The target is PuuR, a DNA-binding transcriptional repressor from Eubacteriales, and the sequence used here may cover just one domain of it. The site is a mostly helical surface, with a stretch rich in lysine and arginine beside a stretch carrying several aspartates.

Target sequence: MVTIDMEKTGKKIKEIRKRSGMTIRQVQEACGISAAAVCKWQNGQAMPTLDNLIILADLWDVKMDDLIVRQVS

The binder is a nanobody, with this starting sequence: QVKLEESGGGSVQAGGSLRLSCAASGHISSSALMGWFRQVPGKEREGVARISTSRGTTWYADSVRDRFTISQDNAKNTVYLQMNSLKLEDTAIYYCTLLQIDESSPYGILEVWGQGTQVTVSS

Residues are numbered sequentially along each chain, without an antibody numbering scheme. Nothing here is measured in a lab: every structure and every outcome is a computed prediction. Each trial alters the parent sequence, meaning the best design so far. Changed residues always belong to the nanobody, and the partners they touch belong to the target.

The first trial is T53H/E111D. In CDR2, T53 hydrogen-bonds through its backbone to the target's D61, and in CDR3, E111 lies against the target's R19 in a salt bridge. Binding with T53H/E111D is predicted to hold, and the parent sequence stays. H53 keeps the backbone bond, which needs no particular side chain. The shorter D111 still touches R19 but loses the salt bridge, apparently at little net cost.

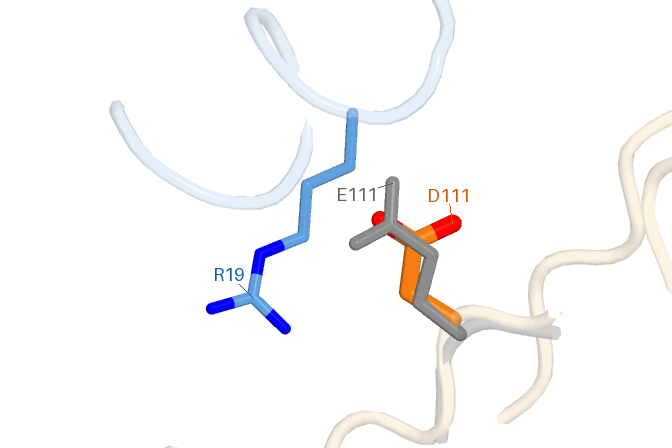
E111D beside the target's R19, with the old side chain in gray, the new one in orange and target residues in blue. Only one of the repeated predictions is pictured each time, with dashes for its possible hydrogen bonds; the text follows the consensus of the predictions, so the two can differ.

Next comes A32L/T53D/P106L. A32 in CDR1 and T53 both make backbone hydrogen bonds to D61, while P106 in CDR3 only grazes R19. The model marks this variant as probably a worse binder. L32 loses its bond, L106 adds nothing, and D53 keeps its bond but places a negative charge close to D61. Repulsion between the carboxylates is a plausible cause, though the changes are not tested separately.

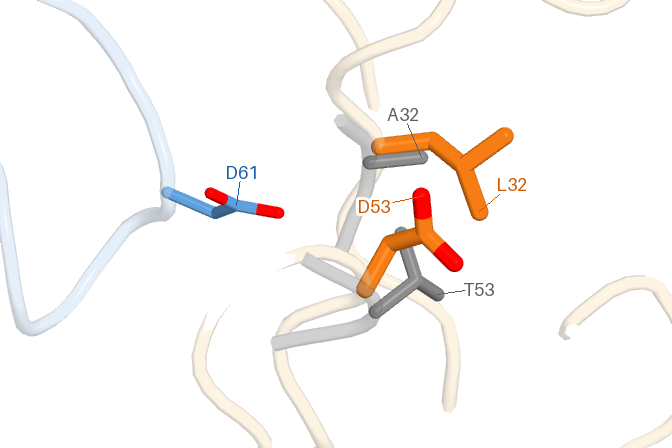
T53D and A32L near the target's D61.

L33V/L99Y alters two leucines: L33 in CDR1 rests against the target's S20 and W60, and L99 in CDR3 against R19. The binder carrying them is predicted to fall far below the parent sequence. V33 hardly reaches W60. Y99 adds contact with S20 and a hydrogen bond to the W60 backbone, but the nanobody's S31 and T53 lose their bonds to D61. The larger ring may gain its contacts by shifting the rest of the interface.

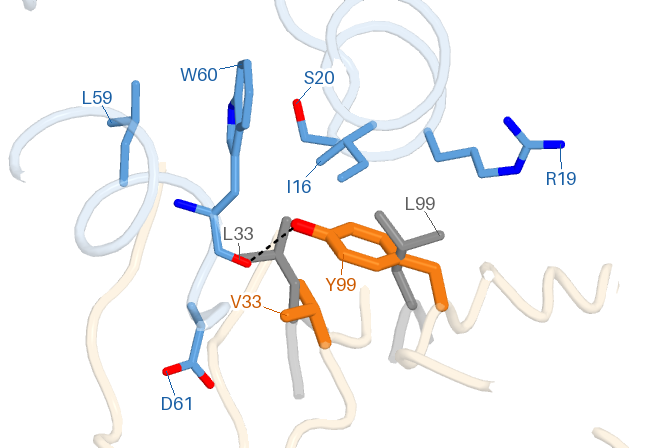
L99Y and L33V among target residues including R19, S20, W60 and D61.

In S52D/W59A/L99M, CDR2's S52 starts out hydrogen-bonded to D61, its neighbor W59 covers the target's M22 and Q26, and L99 touches R19. Predicted binding worsens sharply. The model cannot place this variant reliably, so there are no new contacts to read. Putting an acid beside D61 and removing a large aromatic surface are both plausible liabilities.

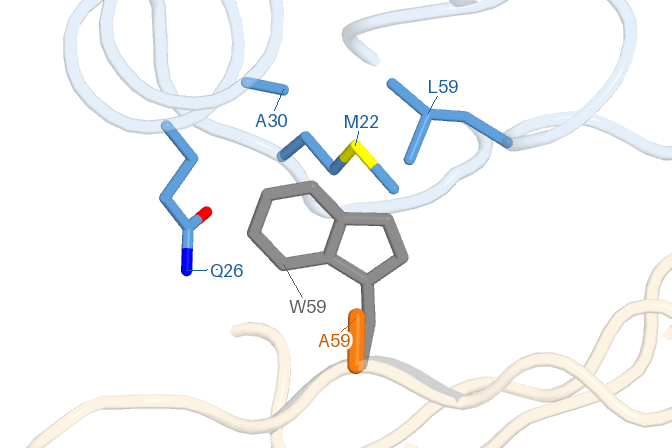
W59A laid onto the parent's pose, near the target's M22, Q26 and L59.

L33M/R50K replaces the leucine against S20 and W60, along with a CDR2 arginine that touches S20 and hydrogen-bonds to its backbone. The computed verdict is a probably weaker binder. M33 keeps W60 but loses S20, K50 bonds to the backbone of R19 instead, and T53 lets go of D61. Even conservative swaps may disturb a fit that depends on side-chain shape.

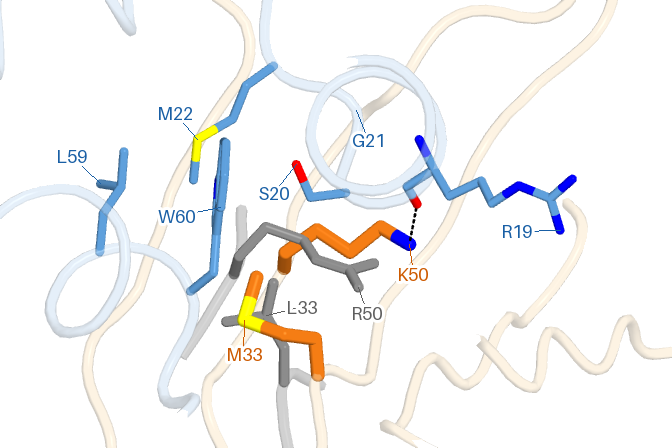
L33M and R50K around the target's R19, S20 and W60.

S31Y/L33Y puts two tyrosines into CDR1, where S31 hydrogen-bonds to the D61 backbone and L33 meets S20 and W60. This binder is expected to underperform the parent sequence by a wide margin. No dependable complex emerges. The rings may be too bulky for a loop that lies so close to the target.

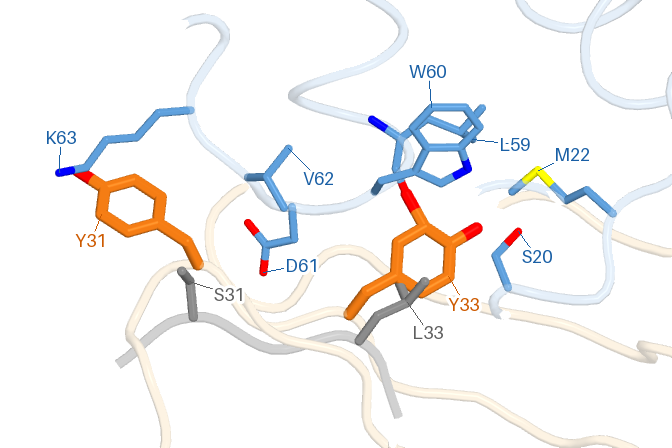
L33Y and S31Y with target residues including S20, W60 and D61.

T57S/I101V trims a methyl group from each of two residues. T57 in CDR2 hydrogen-bonds to the target's D58, and I101 in CDR3 leans on V62 and D66. Modelled binding holds, so the parent sequence is kept. S57 all but leaves D58, V101 retains both partners, and the nanobody's R55 gains a salt bridge to D61. The hydrogen bond at 57 seems dispensable, and valine seems large enough at 101.

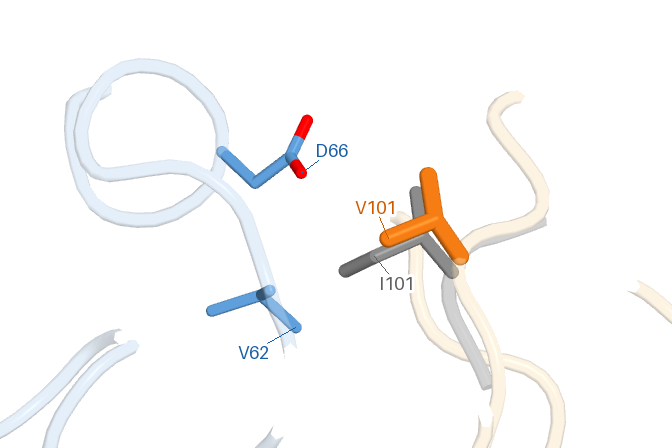
I101V against the target's V62 and D66.

A32G/S52R/L99N changes two residues that hydrogen-bond to D61, plus the leucine against R19. The prediction labels it as probably a much worse binder, and offers no trustworthy pose. Arginine might seem a natural partner for D61, but it may not fit where serine sits. A more flexible CDR1 or a polar residue at 99 could equally be responsible.

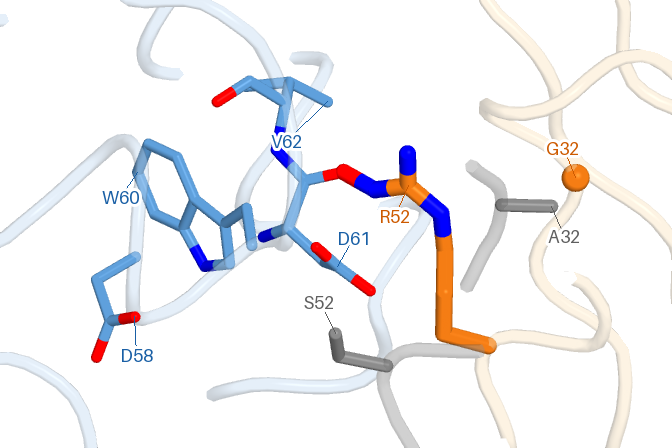
S52R and A32G near the target's D58, W60 and D61.

R50L/S52G/W59Y reworks CDR2, where R50 bonds to the S20 backbone, S52 bonds to D61 and W59 covers M22 and Q26. The resulting binder is predicted to match the parent sequence, which remains in place. Positions 50 and 52 lose their hydrogen bonds, but L50 touches S20 and M22, and Y59 lies against M22 and the target's L59. New nonpolar contact, along with a salt bridge from R55 to D61, may offset the losses.

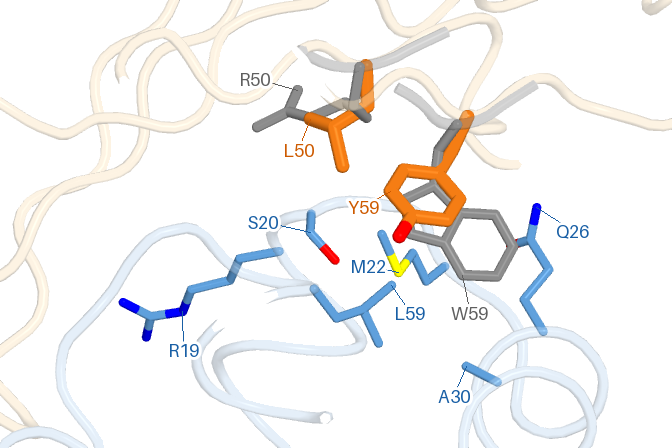
W59Y and R50L near the target's S20, M22 and L59.

The next trial is A32K/I109L. A32 makes its backbone bond to D61, and I109 in CDR3 lies along the target's helix at K12, E15 and I16. Binding with A32K/I109L is predicted to improve, and this becomes the parent sequence. K32 keeps the backbone bond, L109 keeps E15 and I16 but leaves K12, and R55 forms a salt bridge with D61. Extra positive charge may suit this acidic patch, but K32 makes no salt bridge itself, and the contacts do not clearly explain the gain.

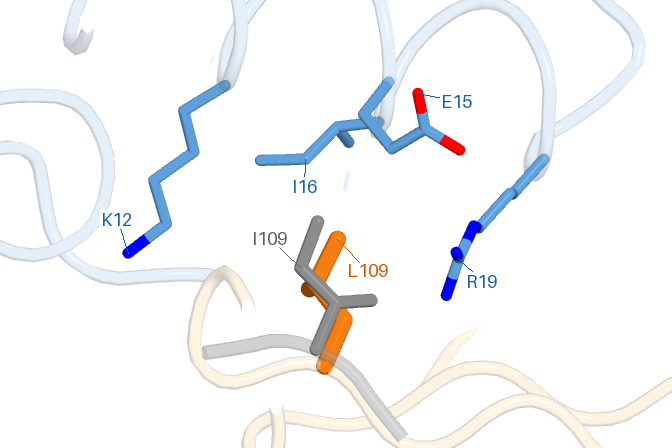
I109L along the target's K12, E15, I16 and R19.

S52N/T57I replaces two small hydroxyl residues, which hydrogen-bond to D61 and D58 respectively. The model rates it as probably a better binder, and both changes are carried forward. N52 still touches D61 and now bonds to the backbone of D58 and L59, while I57 rests against D58. Elsewhere, R50 bonds to the R19 backbone and W59 to the S20 backbone, although T53 and R55 lose their links to D61. The asparagine amide may seat CDR2 more snugly by reaching main-chain groups, but its share cannot be separated from that of I57.

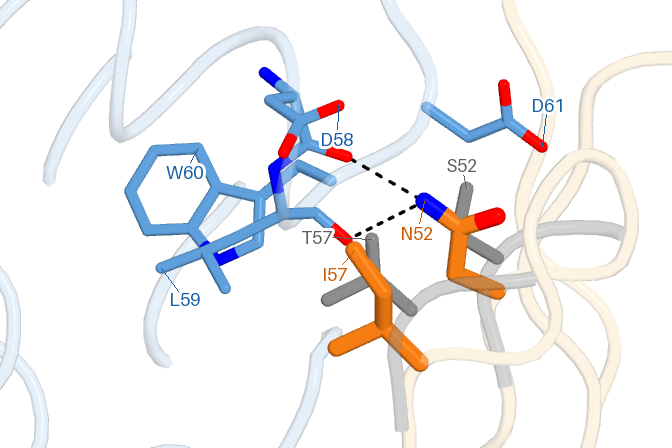
S52N and T57I beside the target's D58, L59, W60 and D61.

R55H/E111Y changes two charged residues: R55 forms a salt bridge with D58, and E111 forms one with R19. The binder carrying this pair is predicted to do far worse than the parent sequence. H55 manages a hydrogen bond to D58 and Y111 still touches R19, but both salt bridges are gone. Losing complementary charge on both sides of the site is the likely reason.

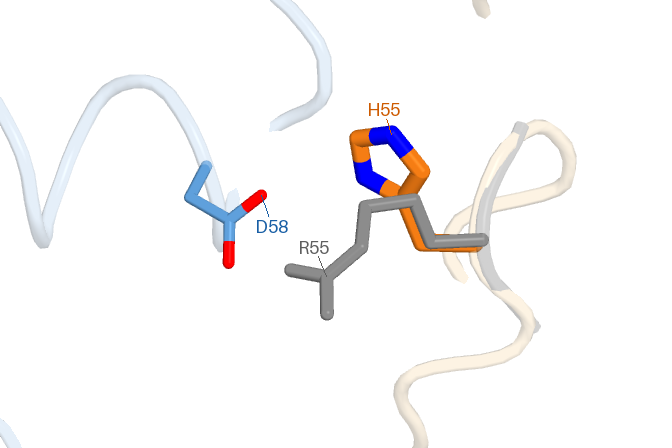
R55H next to the target's D58.

In S31Y/L33V/E111N, the old S31 by now only brushes D61, while L33 still meets S20 and W60 and E111 pairs with R19. Computed binding worsens greatly, and the pose is too uncertain to interpret. S31Y and L33V have each appeared in a poor variant already, and N111 removes the charge facing R19, so any of them could contribute.

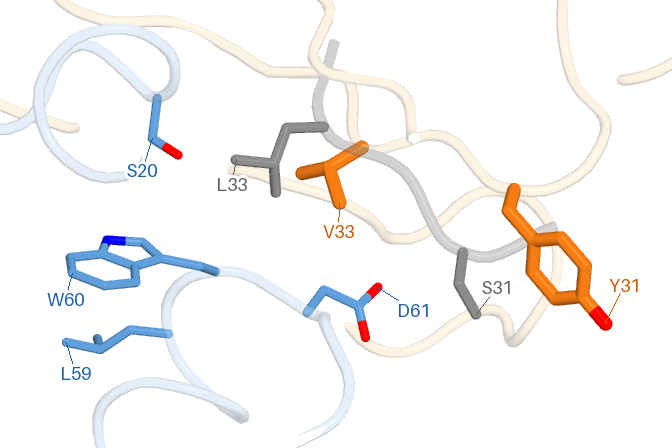
L33V and S31Y near the target's S20, W60 and D61.

L99Y/E111Q changes two CDR3 residues that both contact R19. This one is modelled as probably a far weaker binder, again without a reliable complex. Glutamine keeps the shape of glutamate but not its charge, and tyrosine may crowd the space beside the arginine. Together they could undo the fit around R19.

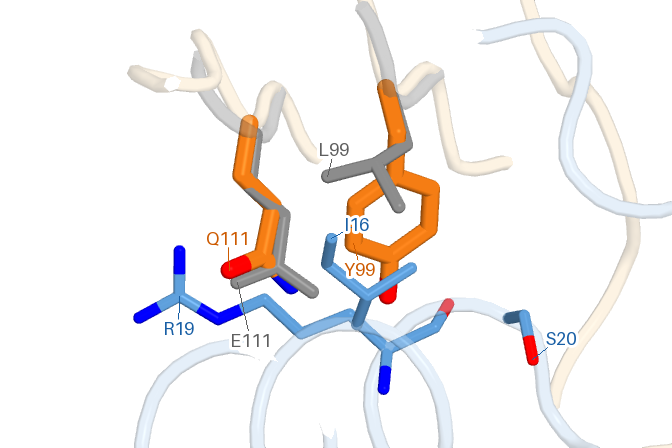
L99Y and E111Q laid onto the parent's pose, by the target's I16, R19 and S20.

S54A/L99V shrinks two side chains. S54 in CDR2 hydrogen-bonds to D61 through both backbone and hydroxyl, and L99 touches R19. This binder is expected to trail the parent sequence badly. A54 loses nearly all contact with D61, and R55 no longer lies against D58, while V99 still reaches R19. A loosened CDR2 is a reasonable explanation, but every variant that replaces L99 has also fared poorly, so valine may share the blame.

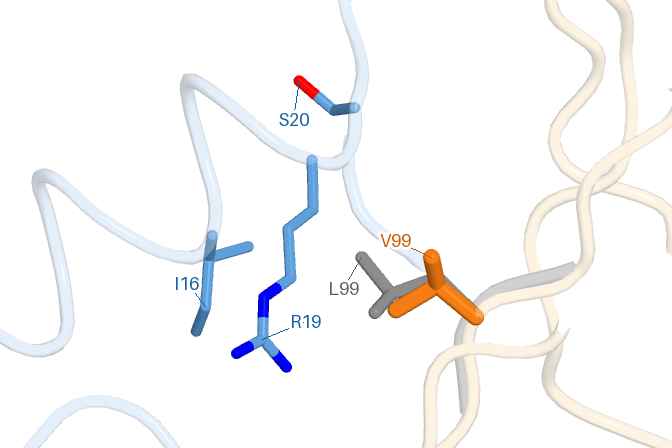
L99V near the target's I16, R19 and S20.

L33Y/I101V revisits the leucine against S20 and W60 and the isoleucine against V62 and D66. Predicted binding drops steeply, and the model finds no convincing placement. Because I101V was tolerated in an earlier parent sequence, suspicion falls mainly on L33Y, whose ring may not fit against W60.

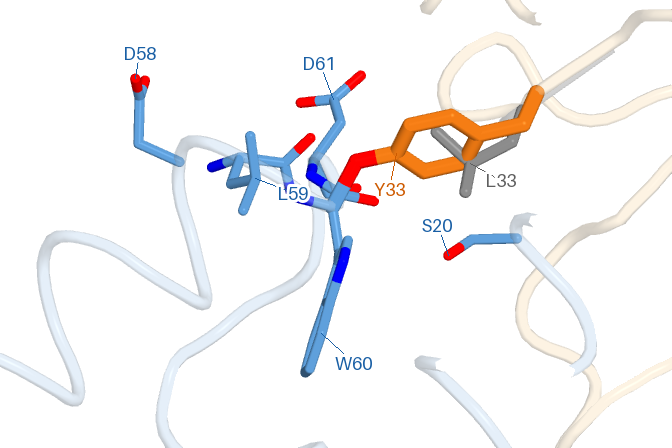
L33Y among target residues including S20, L59 and W60.

In W59Q/I101Y, the old tryptophan now spreads across the target's S20, M22, L59 and W60 and bonds to the S20 backbone, while I101 touches V62 and D66. The prediction points to a much worse binder. Q59 makes only glancing contact, and Y101 keeps D66 but loses V62. Nearby, N52 loses its bond to L59 and I57 leaves D58. Since tyrosine was tolerated at 59 and the alanine variant fared badly, an aromatic ring there probably helps support CDR2.

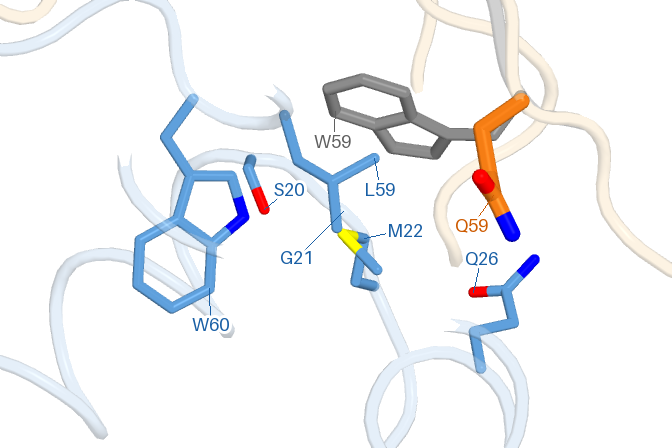
W59Q facing target residues including S20, M22, L59 and W60.

S31R/T53H/E111D changes two residues that only skim D61, along with the glutamate paired with R19. The binder carrying these changes is predicted to outperform the parent sequence and takes its place. R31 stretches across D61 and K63, H53 restores the backbone bond to D61, and D111 keeps the salt bridge this time. I57 shifts from D58 to L59. T53H/E111D was neutral earlier, which hints that the long, positive R31 supplies the gain, but the parent sequence has changed since then, so the credit is uncertain.

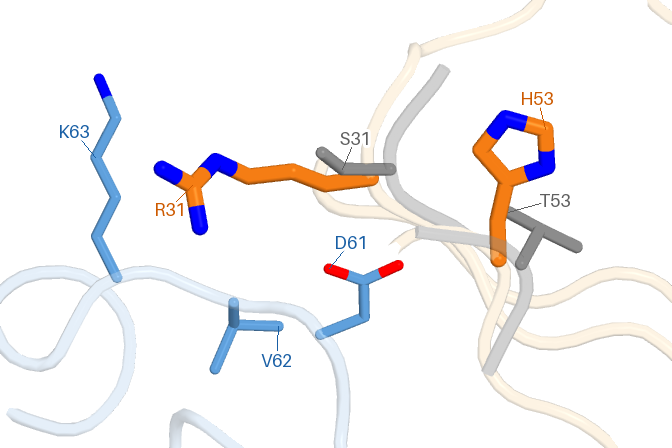
S31R and T53H beside the target's D61, V62 and K63.

This last design is the best overall. It carries S31R/A32K/S52N/T53H/T57I/I109L/E111D, has a confidently modelled interface, and is predicted to bind far better than the starting nanobody.

Final sequence: QVKLEESGGGSVQAGGSLRLSCAASGHISSRKLMGWFRQVPGKEREGVARINHSRGITWYADSVRDRFTISQDNAKNTVYLQMNSLKLEDTAIYYCTLLQIDESSPYGLLDVWGQGTQVTVSS

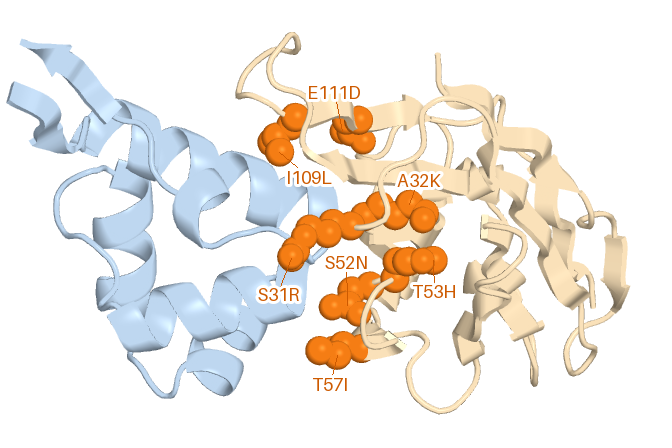
The final complex, with the target in pale blue, the binder in pale orange and the side chains that differ from the start as orange spheres.

The predictions favor a binder that surrounds the target's D58 and D61 with hydrogen bonds and positive charge. On the nanobody, that means backbone bonds from positions 32 and 53, asparagine at 52, serine at 54, arginine at 55, and basic residues at 31 and 32. Across the site, they favor leucine at 99 and an acid at 111, either glutamate or aspartate, against the target's R19. Between these charged regions, leucine at 33 and an aromatic ring at 59 cover the surface around the target's S20, M22 and W60. Medium aliphatic side chains suit 101, against V62 and D66, and 109, against E15 and I16, while 50 and 57 appear more forgiving.

The predictions disfavor acids at 52 or 53 beside D61, arginine at 52, tyrosine at 31, loss of the ring at 59 or the charge at 111, and every tested replacement of L33 or L99. Since all changes were tried in combination, these preferences are inferred from recurring patterns and remain to be tested one residue at a time.